# Tuning a minibinder against a bacterial DUF2922 protein

The target is a bacterial DUF2922 domain-containing protein, or possibly one domain of it.

Target sequence: MKTLKMTFTTEAGKSFALSLNYADPTLLGEGGAARVKSAADLILAQQPFDVTLVSCDSAVLIDRSESAIDIAAAGV

Starting minibinder: SSKKKFNFKKLIEKVDENPESALEELKENPQLRAAVAAIVQLAGGPEVGEESEATIEFDDDEIVLKAKEIKKLAKLLKKALK

The two are predicted to dock like this:
């Protein structure tokens, strides 16, 4: 699972994050940065949230993985 | 302070419970439609499981969109643009 987290600054100087738990993994490839930048710019232009956003400070893809530890077999 | 008629958090809640009302808000709010379209185009492929994980950060003002919410928004957006 890849999560895109876009971090904005509000007009009050606080942080606001938009996290997408279903992010396109191709955002790391050709054209992906432009897609993220375009989305951030549109959000700043349209102000769709209850708080006013003044800038997008960062965007990251967070990759989460799990490794199972077989505790059922360990006691034998 | 809010200067807008729509609330994105309320839209997310409506998508599951009252999709007809969510569709009506998208039709009436071009700013909301543009934001949903921008978010949906960042969404990836079909490997999404049935995760119902939601995180609401009160102190840090965060909105987390789960895969099923994004897919439902994409379907509603298609209908609203017809």
């Amino acid at each position: 699972m890849k999560t895109l987290k876009m971090t904005f600054t509000t007009e009050a100087g606080k942080s606001f994050a938009l996290s997408l738990n279903y992010a396109d993994p191709t955002l790391l490839g050709e054209g992906g940065a432009a897609r993220v930048k375009s989305a951030a710019d549109l959000i700043l232009a349209q102000q769709p949230f209850d708080v006013t956003l003044v800038s997008c400070d960062s965007a990251v893809l967070i990759d989460r993985s799990e490794s199972a530890i077989d505790i059922a077999a360990a006691g034998v | 302070s809010s200067k807008k008629k729509f609330n994105f958090k309320k839209l997310i809640e409506k998508v599951d419970e009252n999709p007809e009302s969510a569709l009506e808000e998208l039709k009436e709010n071009p700013q909301l439609r543009a934001a949903v379209a921008a978010i949906v185009q960042l969404a990836g492929g079909p490997e999404v499981g049935e995760e119902s994980e939601a995180t609401i950060e009160f102190d840090d003002d965060e909105i987390v969109l789960k895969a099923k919410e994004i897919k439902k928004l994409a379907k509603l957006l298609k209908k609203a643009l017809k």

All structures and binding effects here are computed rather than measured, so they could be mistaken.

## The third helix and its neighboring loops

Relative to the starting design, our initial running best, Q41A, L42I and G44I together make the predicted interaction weaker. Binder Q41 originally hydrogen bonds with target R35, and binder L42 nestles among target L4, L20, L27, R35, V36 and A39. Binder G44 only grazes target Y22 and D24. The candidate has no reliable placement on the target. Lost hydrogen bonds, altered branching or a crowded loop could each be responsible.

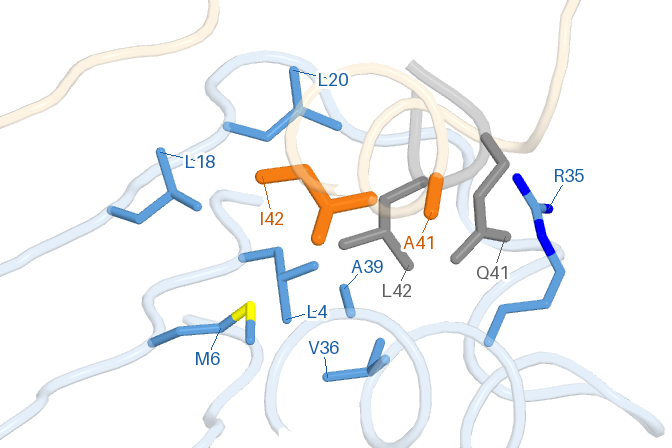
Binder swaps L42I and Q41A near target L4, L20, R35 and V36, with old side chains gray, new ones orange and target residues blue. Dashes in these pictures mark polar contacts in a single prediction; the discussion ignores those that don't recur across predictions.

A38F appears detrimental to predicted binding. The binder's alanine rests against target A39 and L42, while phenylalanine reaches M6, L18, A39 and I43. The binder shifts, gaining contacts through its F58 but losing hydrogen bonds to target D50 and the R35 backbone. The ring probably needs more room than the original arrangement offers.

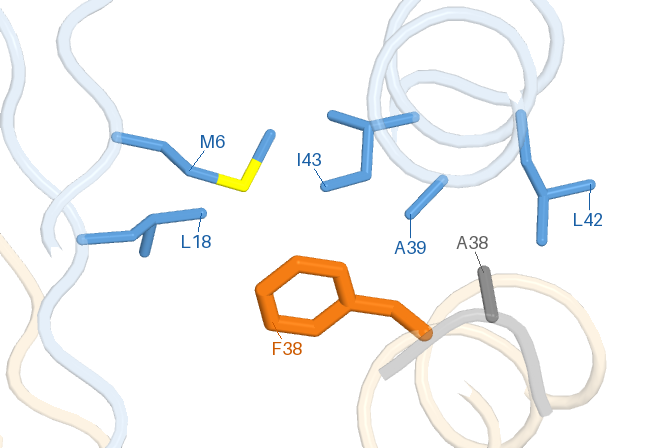
Binder swap A38F beside target M6, L18, A39, L42 and I43.

Once K4R, L42E and G45Q are made, the modelled interaction is severely undermined, and no dependable pose emerges. Binder K4 has no lasting target contact to lose, but the backbone of binder G45 originally hydrogen bonds with target Y22. Putting a carboxylate in the greasy pocket around binder position 42 is a likely problem, though this candidate does not isolate it.

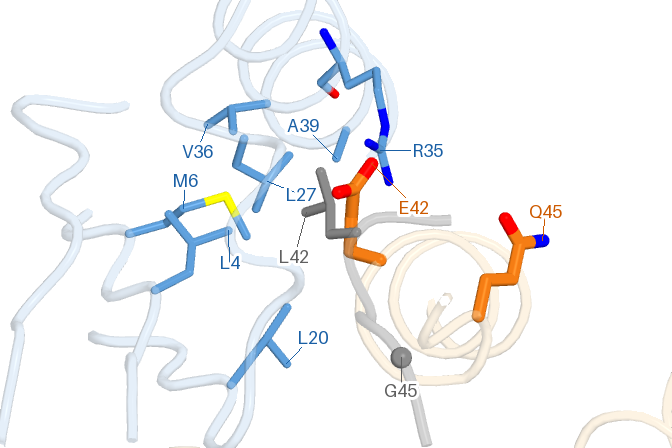
Binder swaps L42E and G45Q, with target L4, L20, L27, R35 and V36.

## The N-terminal segment and the strand edge

The K4L variant is predicted to be about as good a binder as the running best. Neither lysine nor leucine holds steadily to the target here. The pose moves, adding hydrogen bonds to target Y22 and the Q46 backbone while giving up one to R35. These changes may roughly cancel, and the running best stays.

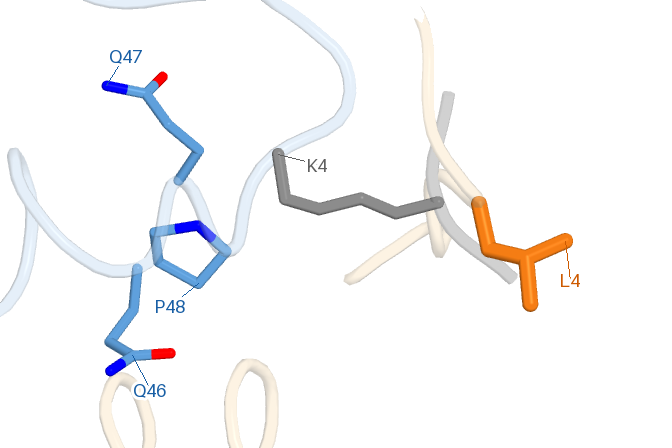
Binder swap K4L, with target Q46, Q47 and P48.

Relative to the running best, T55I makes the predicted interaction stronger. The threonine, in the binder's first strand, has no stable target contact. With isoleucine the pose shifts, and position 55 pairs backbone to backbone with target S19, a job done by the second strand in the starting design. Binder A35 also gains target F49, and binder A38 gains I43.

Since the new bond involves the backbone, isoleucine probably acts indirectly, favoring a different strand pairing. T55I is carried forward.

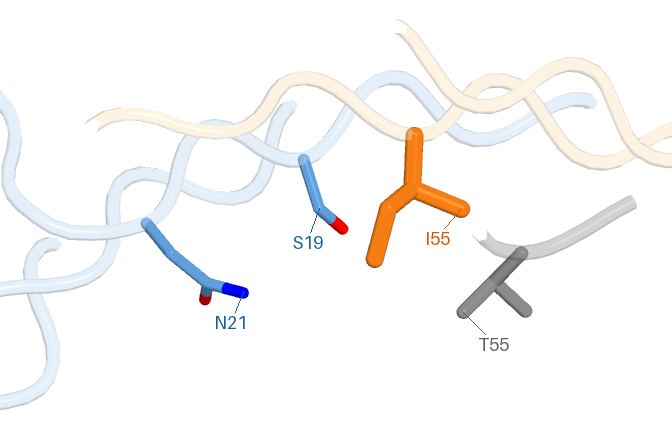
Binder swap T55I near target S19 and N21, with the old binder laid onto the new pose.

K5L appears beneficial to computed binding. The binder's lysine only brushes target D50, whereas leucine lies against F16 and F49 and forms a backbone hydrogen bond with F49. Covering these aromatic rings with a nonpolar side chain plausibly outweighs the contact that binder F6 loses with target P48. K5L joins the running best.

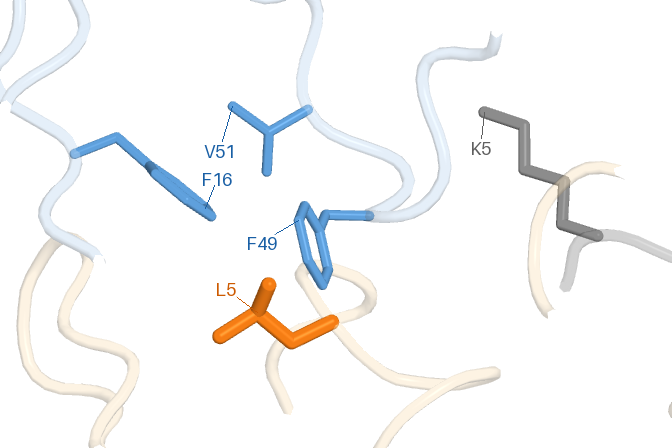
Binder swap K5L beside target F16, F49 and V51, with the old binder laid onto the new pose.

Once N7R is made, the predicted interaction remains much as in the running best. The binder's asparagine already hydrogen bonds with target D50. Arginine offers a salt bridge, and more of the nearby backbone engages D50, but binder L5 loses its backbone bond to target F49. This looks like an even trade, and asparagine stays.

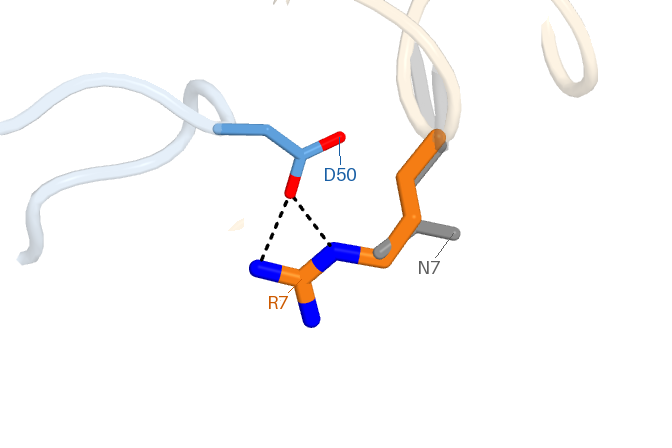
Binder swap N7R beside target D50.

The variant with L5Y, S52P and E53R is predicted to be a far worse binder than the running best. Tyrosine at binder position 5 leaves target F16 and F49 for D50. Proline cannot reproduce the serine's hydrogen bond to the target Y22 backbone. Arginine keeps the backbone pairing with target N21 but loses the glutamate's additional hydrogen bond to it. With other bonds to target D50, Q47 and R35 also gone, no single swap can take the blame.

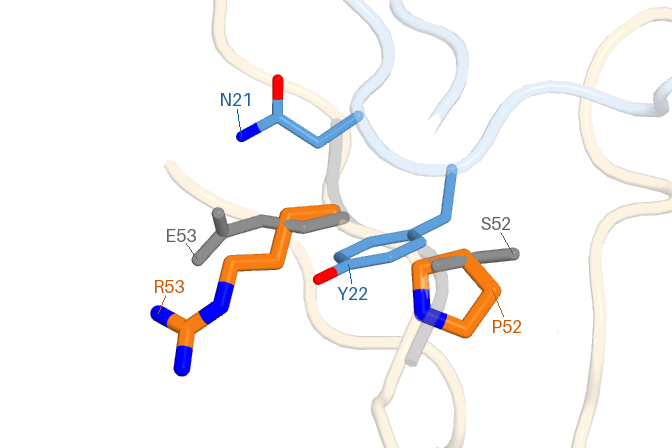
Binder swaps E53R and S52P near target N21 and Y22.

## Around the helix pocket and target F49

Relative to the running best, Q41N, L42E and A54Q make the predicted interaction much weaker, leaving no trustworthy pose. Asparagine shortens the binder side chain that reaches target R35, and glutamine adds bulk where alanine skims target S19 and L20. Glutamate again replaces the leucine lying among target L4, L27, V36 and A39. Both L42E candidates fare very poorly, although both carry other swaps.

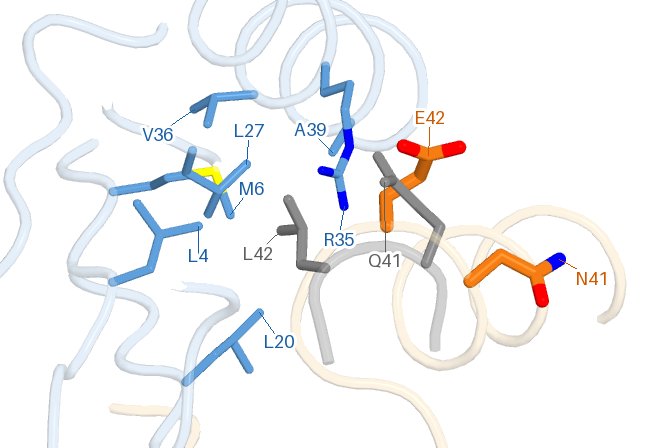
Binder swaps L42E and Q41N, with target L4, L27, R35, V36 and A39.

F8Y appears strongly detrimental to predicted binding. Binder F8 sits against target F49, but tyrosine hardly reaches it. Binder L5 loses its hold on F49 too, and binder N7 loses a hydrogen bond to target D50. The only chemical addition is a hydroxyl, which suggests that this nonpolar cluster lacks room or a polar partner for it.

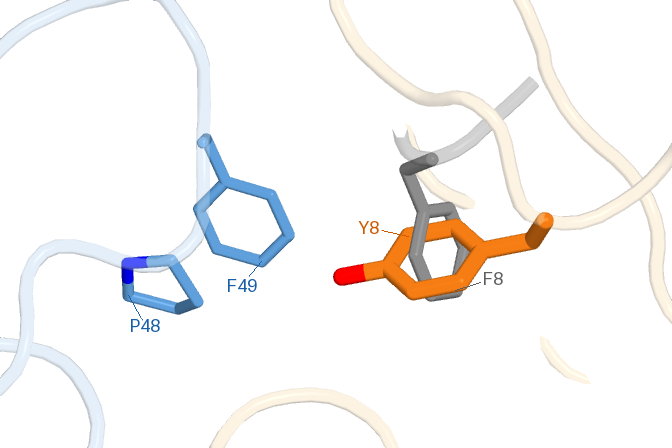
Binder swap F8Y beside target P48 and F49.

Once G49S is made, the modelled interaction is essentially preserved. The glycine, in a binder loop, makes no regular target contact, and serine merely grazes target Y22. Binder L5 loses its backbone bond to target F49, so that bond alone seems not to be decisive. The swap is not kept.

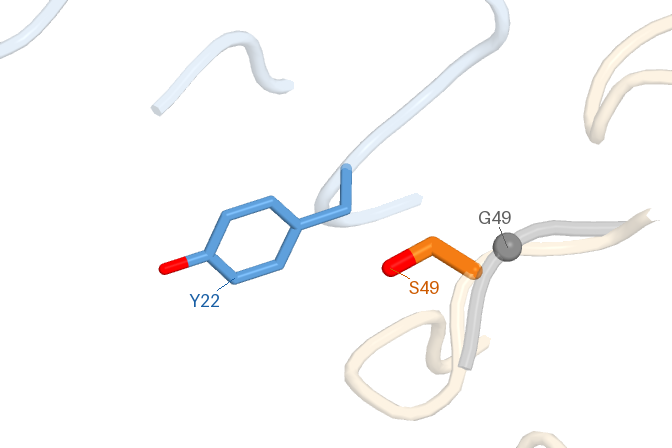
Binder swap G49S near target Y22.

The L42H variant is expected to be a far worse binder than the running best. The binder's leucine touches target L4, L27, V36 and A39 while its backbone bonds with D24. With histidine, the binder finds no convincing placement. This time position 42 changes alone, and a flat, polar ring seems a poor match for the pocket. Together with the isoleucine and glutamate candidates, this suggests that both leucine's shape and its greasiness matter.

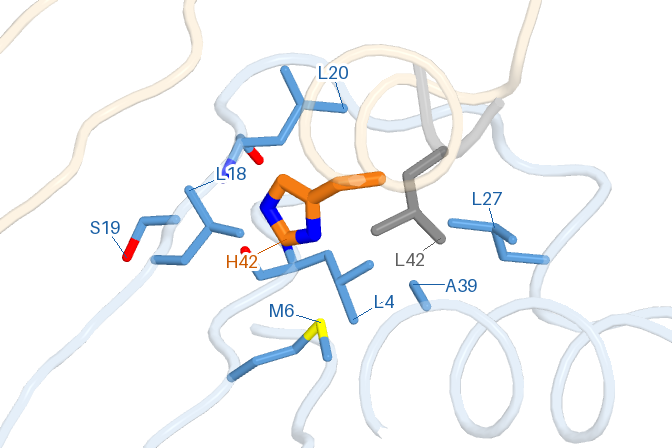
Binder swap L42H, with target L4, M6, L18, L20, L27 and A39.

## The surface around target F16 and D50

Relative to the running best, K4P makes the predicted interaction stronger. By now binder K4 leans on target V51, while proline only lightly touches F49, D50 and V51. The contacts do not explain the gain. Proline restricts the backbone and might steady the loop next to binder L5. K4P is carried forward.

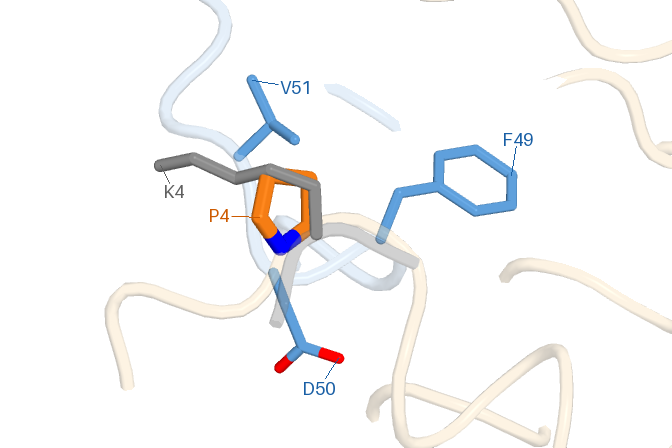
Binder swap K4P near target F49, D50 and V51.

F58D appears highly detrimental to computed binding. The binder's phenylalanine spans target T10, K14, F16 and V51, whereas aspartate scarcely meets S15 and F16. Backbone contacts elsewhere, with target F49 and Q46, also lose hydrogen bonds. A short, charged side chain probably cannot replace the ring's broad nonpolar surface, even with target K14 nearby.

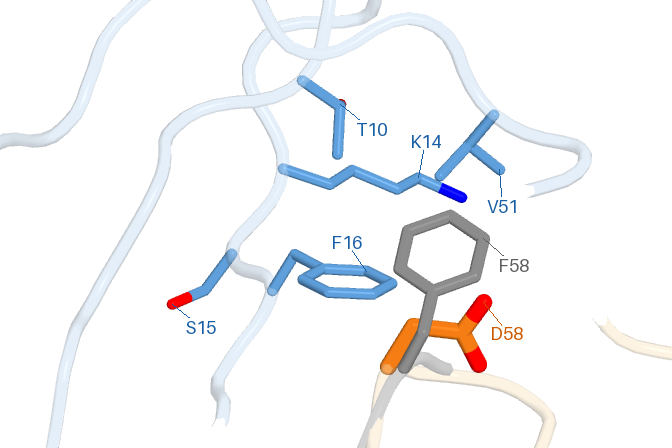
Binder swap F58D beside target T10, K14, S15, F16 and V51.

Once N7D is made, the predicted interaction is undermined. Binder N7 rests against target D50 and hydrogen bonds with it through both side chain and backbone. Aspartate has nearly the same shape, but removes the amide donor and brings two negative charges together. Repulsion is the likely cost.

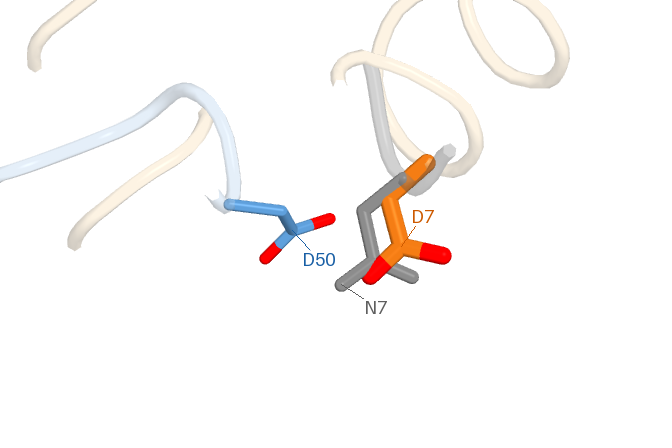
Binder swap N7D beside target D50.

## The rim of the interface

The variant with N29S, E51K and A74H is predicted to be a better binder than the running best. Binder positions 29 and 74 have no persistent target contact before or after. At binder position 51, lysine still lies against target Y22 but gives up the glutamate's hydrogen bond. Binder Q31 also loses backbone partners at target Q46 and Q47, and binder A43 leaves target L20. These losses do not account for the improvement, and no swap can be credited alone. All three enter the running best.

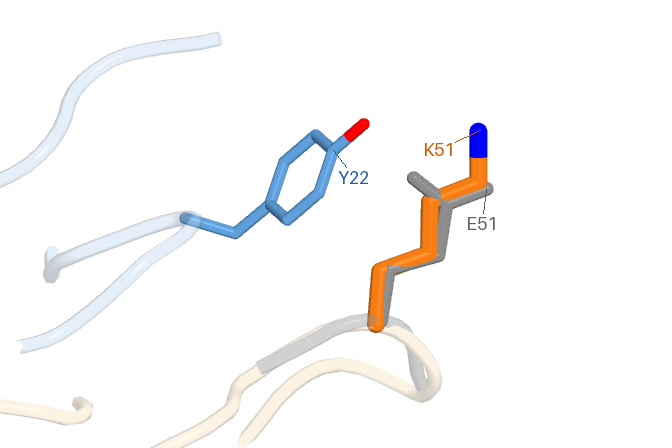
Binder swap E51K beside target Y22.

Relative to the running best, F6A, K9R and A35G make the predicted interaction weaker. Binder position 6 loses its backbone hydrogen bond to target D50, while position 9 stays without a steady contact. Binder A35 fits against target P48 and F49, which glycine only skims. Removing that methyl may leave a gap and loosen the helix, but its effect cannot be separated from the other swaps.

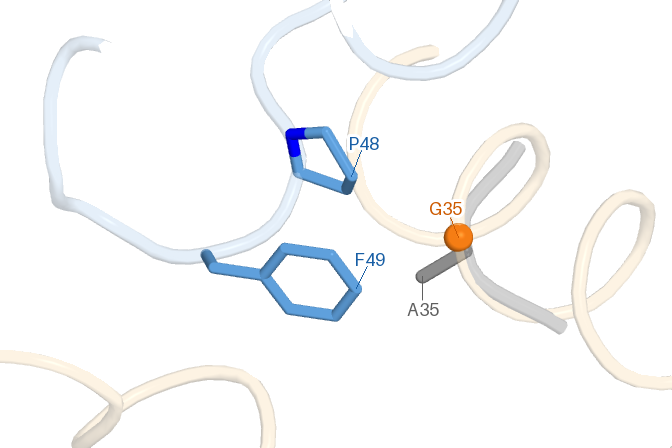
Binder swap A35G near target P48 and F49.

N7R, tried on the current running best, appears detrimental to predicted binding. Arginine keeps contact and a backbone hydrogen bond with target D50, but loses the asparagine's side-chain bond and forms no salt bridge this time. Binder P4 gains a backbone bond to D50 as binder L5 loses one to F49. The missing salt bridge may explain why a previously neutral swap now costs something.

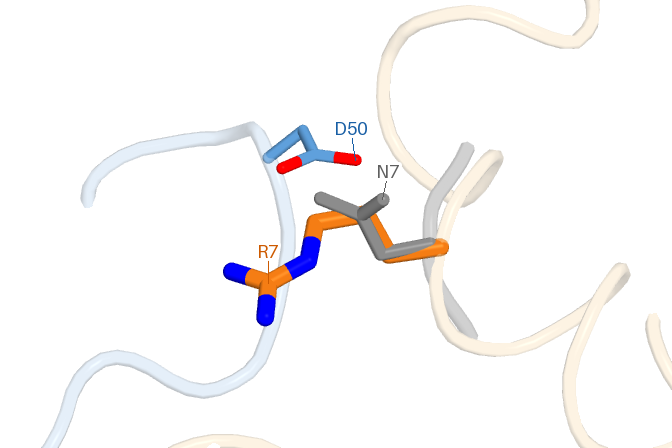
Binder swap N7R next to target D50.

## What this target wants from a binder

The best design overall carries K4P, K5L, N29S, E51K, T55I and A74H. It is predicted to bind far better than the start, with a confidently modelled interface.

Final minibinder: SSKPLFNFKKLIEKVDENPESALEELKESPQLRAAVAAIVQLAGGPEVGEKSEAIIEFDDDEIVLKAKEIKKLHKLLKKALK

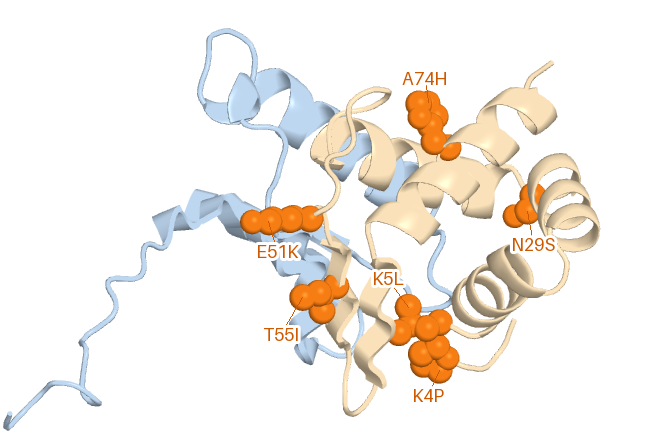
The whole final complex, with the target pale blue, the binder pale orange and side chains that differ from the start as orange spheres.

The predictions favor a binder that pairs a strand with the target and covers the nonpolar surface beside it. Binder E53, I55 and E57 bond through their backbones to target N21, S19 and A17, with isoleucine preferred over threonine at position 55. Binder I56 covers target F16, L18 and F49, and position 58 does far better with phenylalanine than aspartate.

On the third helix, the predictions favor leucine at binder position 42, in the pocket lined by target L4, L20, L27, V36 and A39. Binder position 38 is better as alanine than as a bulky ring. Keeping binder A35 against target P48 and F49, and binder Q41 bonded to target R35, also seems sensible, though neither was changed alone.

Near the binder's N-terminus, the favored residues are proline at 4, leucine at 5 and phenylalanine at 8, the latter two meeting target F49. A neutral amide at binder position 7 suits target D50, and arginine offers no advantage. The changes to avoid, by these predictions, are negative charge facing D50, added bulk at binder position 38, and polar groups at binder positions 8, 42 and 58.